The target is Mhun_0230, a UPF0254 family protein from Methanospirillum hungatei, or possibly one domain of it.

Target sequence: MVIRVALAECFTHGLISREIHAFSMGYPLTYHWSTDPEDFPISVIAGLFIPTLSGIRTILHFEPLPPAEVINDIKIYNQDQDLLMAFLMAQAVKNLTCADIGIGTCAGVGKGGIALVYEKGSEVITSEHYADLRFSSACEIMSRQKSGVVMCLRHFESILNTKFKNCQKIIPSN

Starting sequence of the 79-residue minibinder: SEKEILKGRYEAVKEFLSENPELISKSMIDIIGKYIKYLAKDRPELYEKYDKAIKKLDDPSEQAQLYMELADELIEINS

A model of the two together, with the target as the first chain:
Amino acid sequence: MVIRVALAECFTHGLISREIHAFSMGYPLTYHWSTDPEDFPISVIAGLFIPTLSGIRTILHFEPLPPAEVINDIKIYNQDQDLLMAFLMAQAVKNLTCADIGIGTCAGVGKGGIALVYEKGSEVITSEHYADLRFSSACEIMSRQKSGVVMCLRHFESILNTKFKNCQKIIPSN
Amino acid sequence: SEKEILKGRYEAVKEFLSENPELISKSMIDIIGKYIKYLAKDRPELYEKYDKAIKKLDDPSEQAQLYMELADELIEINS
Repeated sequence: MVIRVALAECFTHGLISREIHAFSMGYPLTYHWSTDPEDFPISVIAGLFIPTLSGIRTILHFEPLPPAEVINDIKIYNQDQDLLMAFLMAQAVKNLTCADIGIGTCAGVGKGGIALVYEKGSEVITSEHYADLRFSSACEIMSRQKSGVVMCLRHFESILNTKFKNCQKIIPSN
Repeated sequence: SEKEILKGRYEAVKEFLSENPELISKSMIDIIGKYIKYLAKDRPELYEKYDKAIKKLDDPSEQAQLYMELADELIEINS
């Protein structure tokens, strides 16, 4: 049984998509997985990098939340808007692809929003690093991005182990 | 259309809060309220009754719950 994953990434720039795909193929990149790809056969249906309002409308087919500010068609949201936008993006990409897990990310001002949506639930989290897309240095923005990727992958592993592995096959990860 | 946008946002917030109730925000209450206002455009007295009750609450989760109960009622009436 193959777990189908679809992603709509903004501030994480498609990096989560690449990490999951490489893991599924047996050549993990930079993230140190605690799970074995043989225990969780995964197919990345689509890993989309969608940084703009027009990309959300045309690709994900929903009207994004009205942002407080727009710079070059890039939306700037606050923390609570980023959480909801990440959820909307995850839900949209999951529904469009009929995936088992949809992942969405969005960050303007704050720690960003990361959502993982599946049939029986969802998880909505933040990175562990604050940045302001308008005013923070490239270093601070990239630190938030890296934190978001790591946090998303940690929670993705938890979802695999608790929702997709279950009672049928309980094998301790190394 | 305006109806489809408002309904879509409402349904997404409803699902979001059913699974993440602790993450409720003012932006979500606003989304809910806009859909309610749209649904209640022909029933202003019903909207005013719920709005009055909701304004007495301090807890956003209780506000959202009352709004969602009103939405369910308005959908049934409008069907």

The site on the target spans a helical face (D80, Q81, L83, L84, F87, L88, Q91), a loop from H61 to P66, and strands and a turn between V117 and V124. Every structure and every effect on binding here is computed by a predictive model, not measured. Each design adds substitutions to the best design so far, initially the starting binder, and is compared with it.

Should I prioritize E15D+F16E when choosing binders to make? The binder's E15 rests on target F87 and hydrogen-bonds to Q91, while its F16 lies against target L84, F87 and V124.

No, predicted binding falls sharply, and the model cannot place the binder reliably. A carboxylate probably suits that hydrophobic patch poorly, though the shorter side chain at 15 may also contribute.

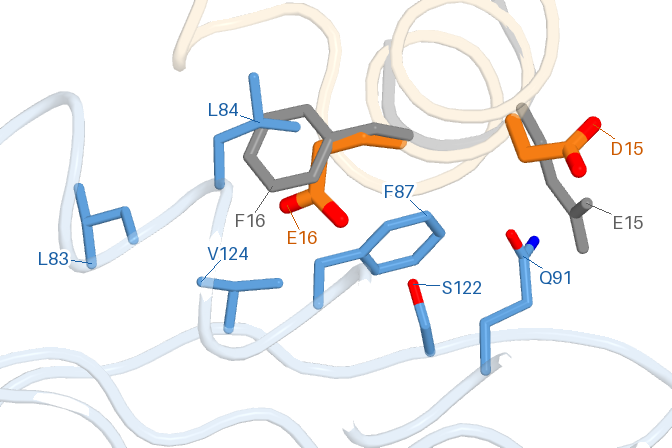
E15D+F16E overlaid on the earlier pose near target L84, F87, Q91 and V124, with old side chains gray, new ones orange and target residues blue. These views use one predicted model apiece and draw its polar contacts as dashes; the text goes by what most predictions agree on, which may be fewer bonds.

Is F16V enhancing, neutral or detrimental? It replaces the same binder ring, which touches target L84, F87 and V124.

Detrimental: predicted affinity drops, and the pose becomes uncertain. Valine is still hydrophobic, so the patch seems to need the size or flat surface of phenylalanine as well.

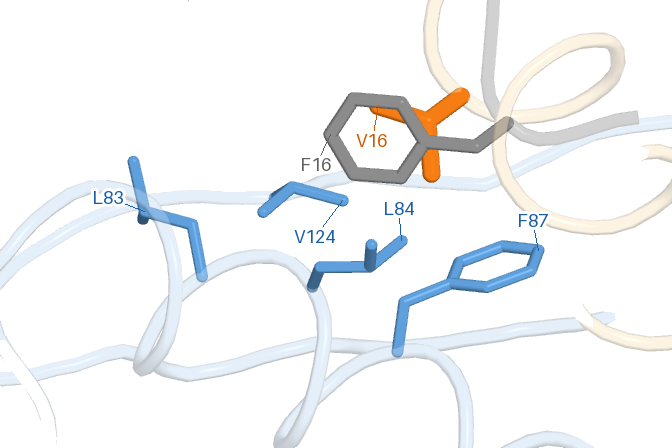
F16V beside target L83, L84, F87 and V124.

Does A12L+L23F improve on the best design so far? Binder A12 only grazes target F87, L88 and Q91, and binder L23 leans on target V124.

No, predicted binding declines steeply, with no dependable pose. Both substitutions add bulk and could crowd the interface, but their effects cannot be separated.

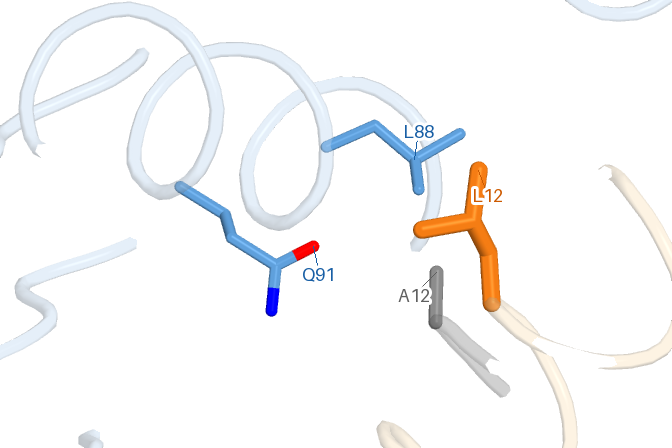
A12L beside target L88 and Q91.

Is I5L+N20R+K26E worth prioritizing? Binder I5 touches target E63, binder N20 hydrogen-bonds to target S122 and touches V124, and binder K26 has no lasting contact.

No, binding is expected to fall. The model finds no convincing arrangement, leaving no new contacts to show which substitution is responsible.

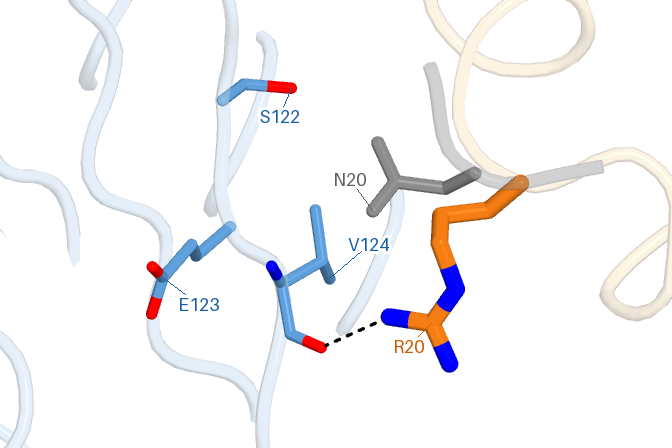
N20R beside target S122, E123 and V124.

How would you classify E15R+N20F+Y38L? Binder E15 meets target F87 and Q91, binder N20 meets target S122 and V124, and binder Y38 makes no consistent contact.

Strongly enhancing, by prediction, and this becomes the best design so far. Binder R15 lies along target F87 and Q91 and keeps the hydrogen bond to Q91. Binder F20 spreads over target F87, S122, E123 and V124, while L38 stays without a regular partner. Binder R9 gains a salt bridge to target E63 and contact with P66, and binder F16 trades target V124 for L83. Broader coverage around F87 may explain the gain, but no single substitution can be credited.

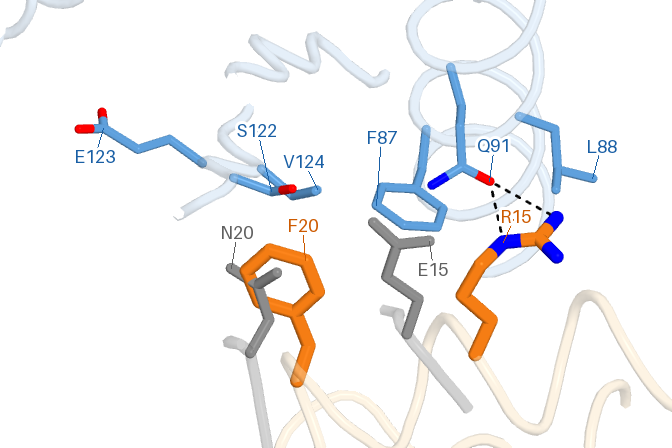
E15R and N20F near target F87, Q91, S122, E123 and V124.

Does R9I+F16T bind better than that design? Besides meeting target E63 and P66, binder R9 hydrogen-bonds to the backbone of P64. Binder F16 covers target L83, L84 and F87.

No, predicted binding is far weaker, and the binder's placement is unreliable. Isoleucine cannot make arginine's polar bonds, and threonine offers little hydrophobic surface, so either could be costly.

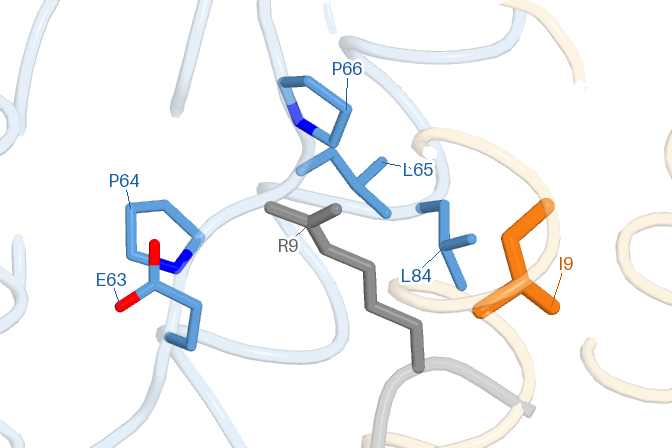
R9I beside target E63, P64, L65, P66 and L84.

Should A12W+F16V go high on my list? Binder A12 now touches target L88, and binder F16 sits on target L83, L84 and F87.

No, computed binding falls a long way, without a trustworthy pose. F16V is unfavorable alone in the starting binder, and a large ring at 12 does not rescue it here, perhaps because there is no room.

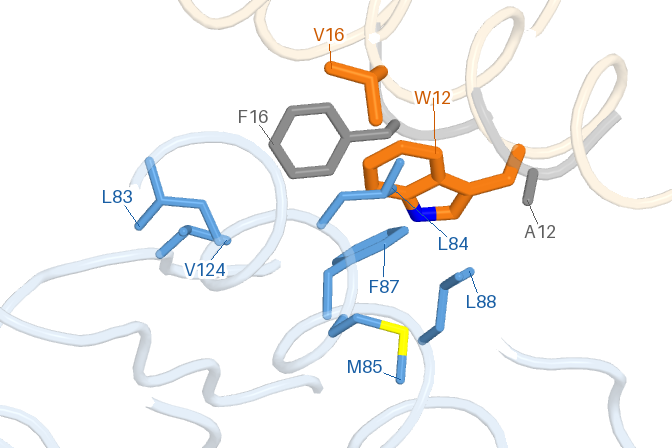
A12W+F16V overlaid on the earlier pose near target L83, L84, F87 and L88.

Is I5A+S25T enhancing, neutral or detrimental? Binder I5 rests against target E63, and binder S25 against target D80.

Strongly detrimental in the prediction, with no settled pose. Alanine removes contact surface and threonine adds a branch that might disturb the binder's loop, but these small contacts do not readily explain so large a drop.

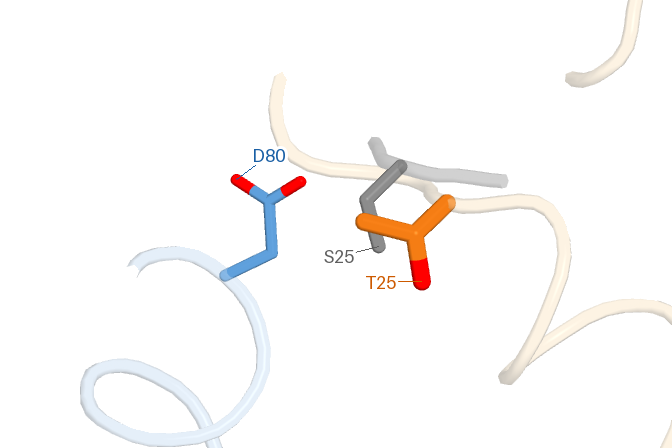
S25T beside target D80.

Does A12G+F20P improve binding? Binder A12 touches target L88, and binder F20 covers target F87, S122, E123 and V124.

Yes, predicted binding improves, and both substitutions are carried forward. Binder G12 only brushes the target, P20 has no stable contact, and the pose shifts. Binder R15 now hydrogen-bonds to the backbone of target Y118 and G121. Binder R9 gives up its bonds to target E63 and P64 for contact with F62, and binder I5 leaves E63. Proline may reshape the binder's loop in a way that favors the new pose.

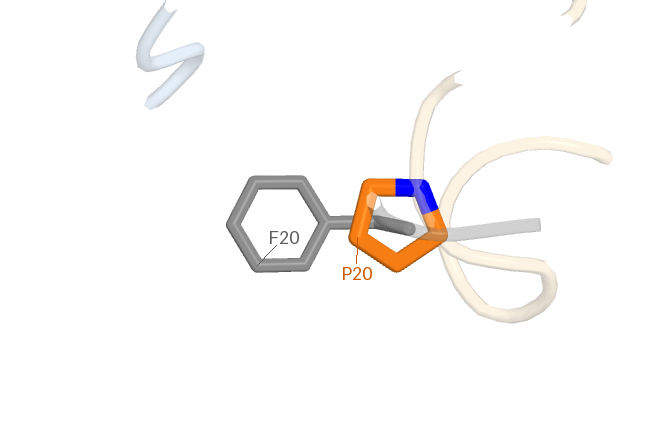
F20P with the earlier binder overlaid on the new pose and no target residue near enough to draw.

Should I prioritize R15I? Binder R15 lies on target F87 and bonds to the backbone of Y118 and G121.

No, predicted binding falls sharply. Binder I15 still touches target F87 but cannot form those hydrogen bonds. Binder E19 and L23 also lose target V124, and binder L38 loses P66. Arginine's long reach and hydrogen-bond donors appear to anchor the pose.

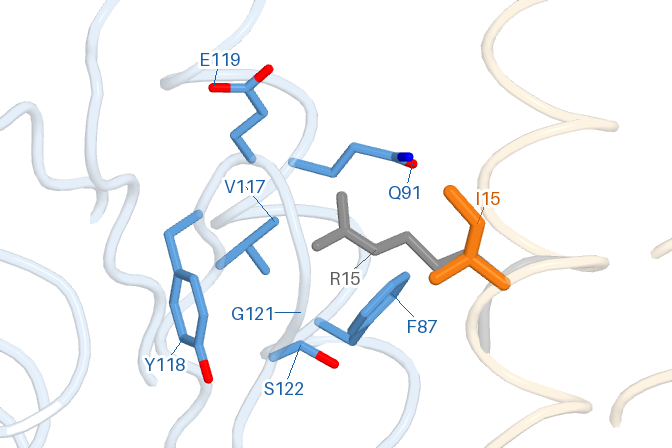
R15I near target F87, Q91, Y118 and G121.

What kind of effect does E11K have on affinity? Binder E11 makes only glancing contact with target Q91.

A strongly detrimental one, as modelled, and the pose is no longer well defined. The contacts do not explain this, though the charge reversal might upset the binder's own helix or its electrostatic fit to the target.

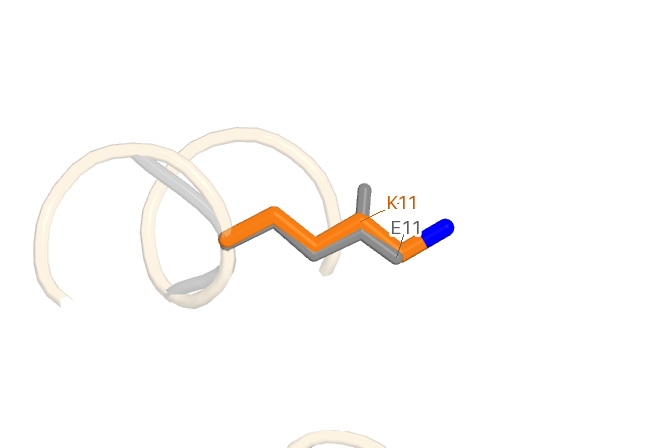
E11K overlaid on the earlier pose, with no target residue near enough to draw.

Does G12A bind better than the best design so far? Binder G12 just skims target F87, L88 and Q91.

Yes, predicted binding improves, and the alanine is kept. Binder A12 rests against target Q91, and binder I5 picks up target H61. A methyl group probably fills a small gap and steadies the helix. With alanine restored, the improvement over the E15R+N20F+Y38L design traces to F20P alone.

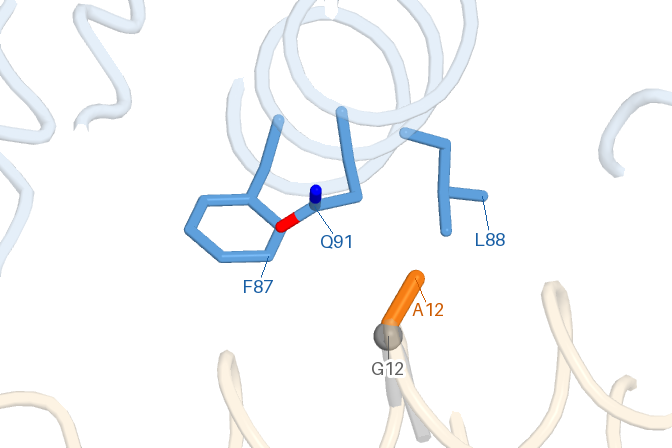
G12A beside target F87, L88 and Q91.

Is R15E+L38Y one to make first? Binder R15 touches target F87 and bonds to Q91 and the backbone of Y118 and G121. Binder L38 touches target P66.

No, binding is expected to fall heavily. Binder E15 retains target F87 and Q91 but loses the backbone bonds, Y38 meets target E63 instead of P66, and I5 leaves target H61. Glutamate cannot donate hydrogen bonds to backbone carbonyls, a likely cause that agrees with R15I, although tyrosine may contribute.

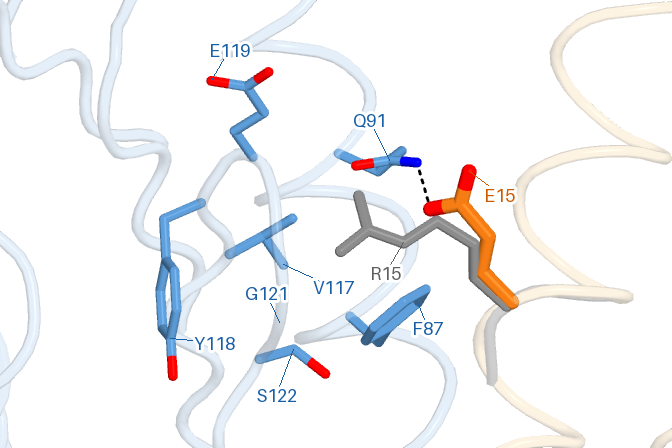
R15E near target F87, Q91, Y118 and G121.

How does A12L+S25T+L38R rate for affinity? Binder A12 touches target Q91, binder S25 hydrogen-bonds to target D80, and binder L38 rests on target P66.

It is predicted to be strongly detrimental, and no credible pose emerges. Crowding at 12 would fit the other designs with large residues there, but S25T and the new charge at 38 are equally possible causes.

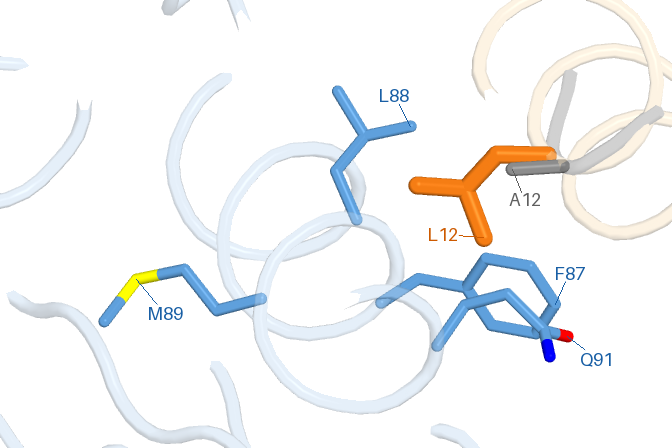
A12L overlaid on the earlier pose near target F87, L88, M89 and Q91.

Does R9N+I31T improve on the best design so far? Binder R9 lies against target F62, and binder I31 touches target L65, D80 and Q81.

Yes, predicted binding improves, and both substitutions stay. Binder N9 hydrogen-bonds to the backbone of target E63, while T31 keeps only Q81. Binder L23 gains target L83 and binder L39 gains E63, though S25 loses its bond to target D80. Smaller polar side chains may let the helices settle more snugly, but neither substitution is tested alone.

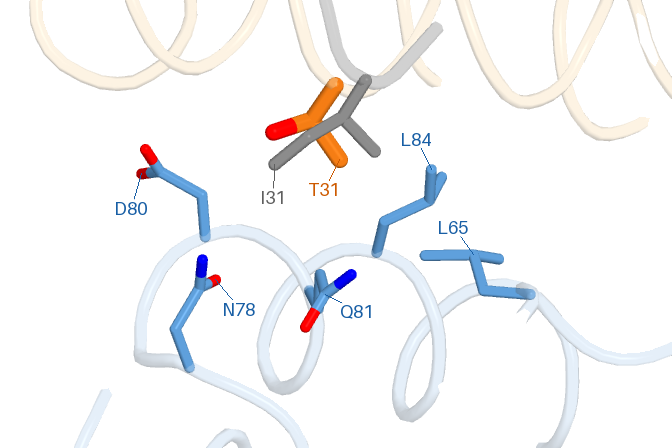
I31T beside target L65, D80, Q81 and L84.

That design is the best overall, with a confidently modelled interface and far stronger predicted binding than the start. It carries R9N+E15R+N20P+I31T+Y38L.

Final sequence: SEKEILKGNYEAVKRFLSEPPELISKSMIDTIGKYIKLLAKDRPELYEKYDKAIKKLDDPSEQAQLYMELADELIEINS

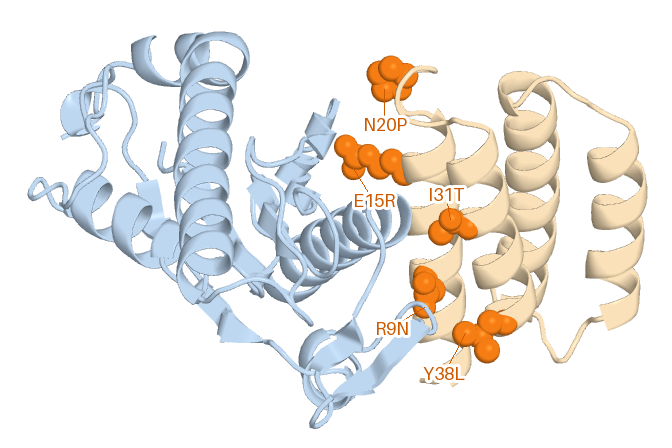
The final complex, with the target pale blue, the binder pale orange and side chains that differ from the start as orange spheres.

What does this target want from a binder? The predictions favor a large hydrophobic ring at binder position 16, over target L84, F87 and V124, and arginine at 15, reaching target Q91 and the backbone of Y118 and G121. They prefer alanine to glycine at 12, and proline to phenylalanine in the loop at 20, even though proline makes no steady contact.

Around this core, the best model has binder N9 and Y35 bonding to the backbone of target E63, S27 to D80 and E19 to S122. Binder L23 covers target L83 and V124, and binder L38 covers P66. These contacts are less well tested.

The predictions argue against shrinking F16, replacing R15 or putting lysine at 11. Bulky residues at 12 and threonine at 25 also look risky, although they appear only alongside other substitutions.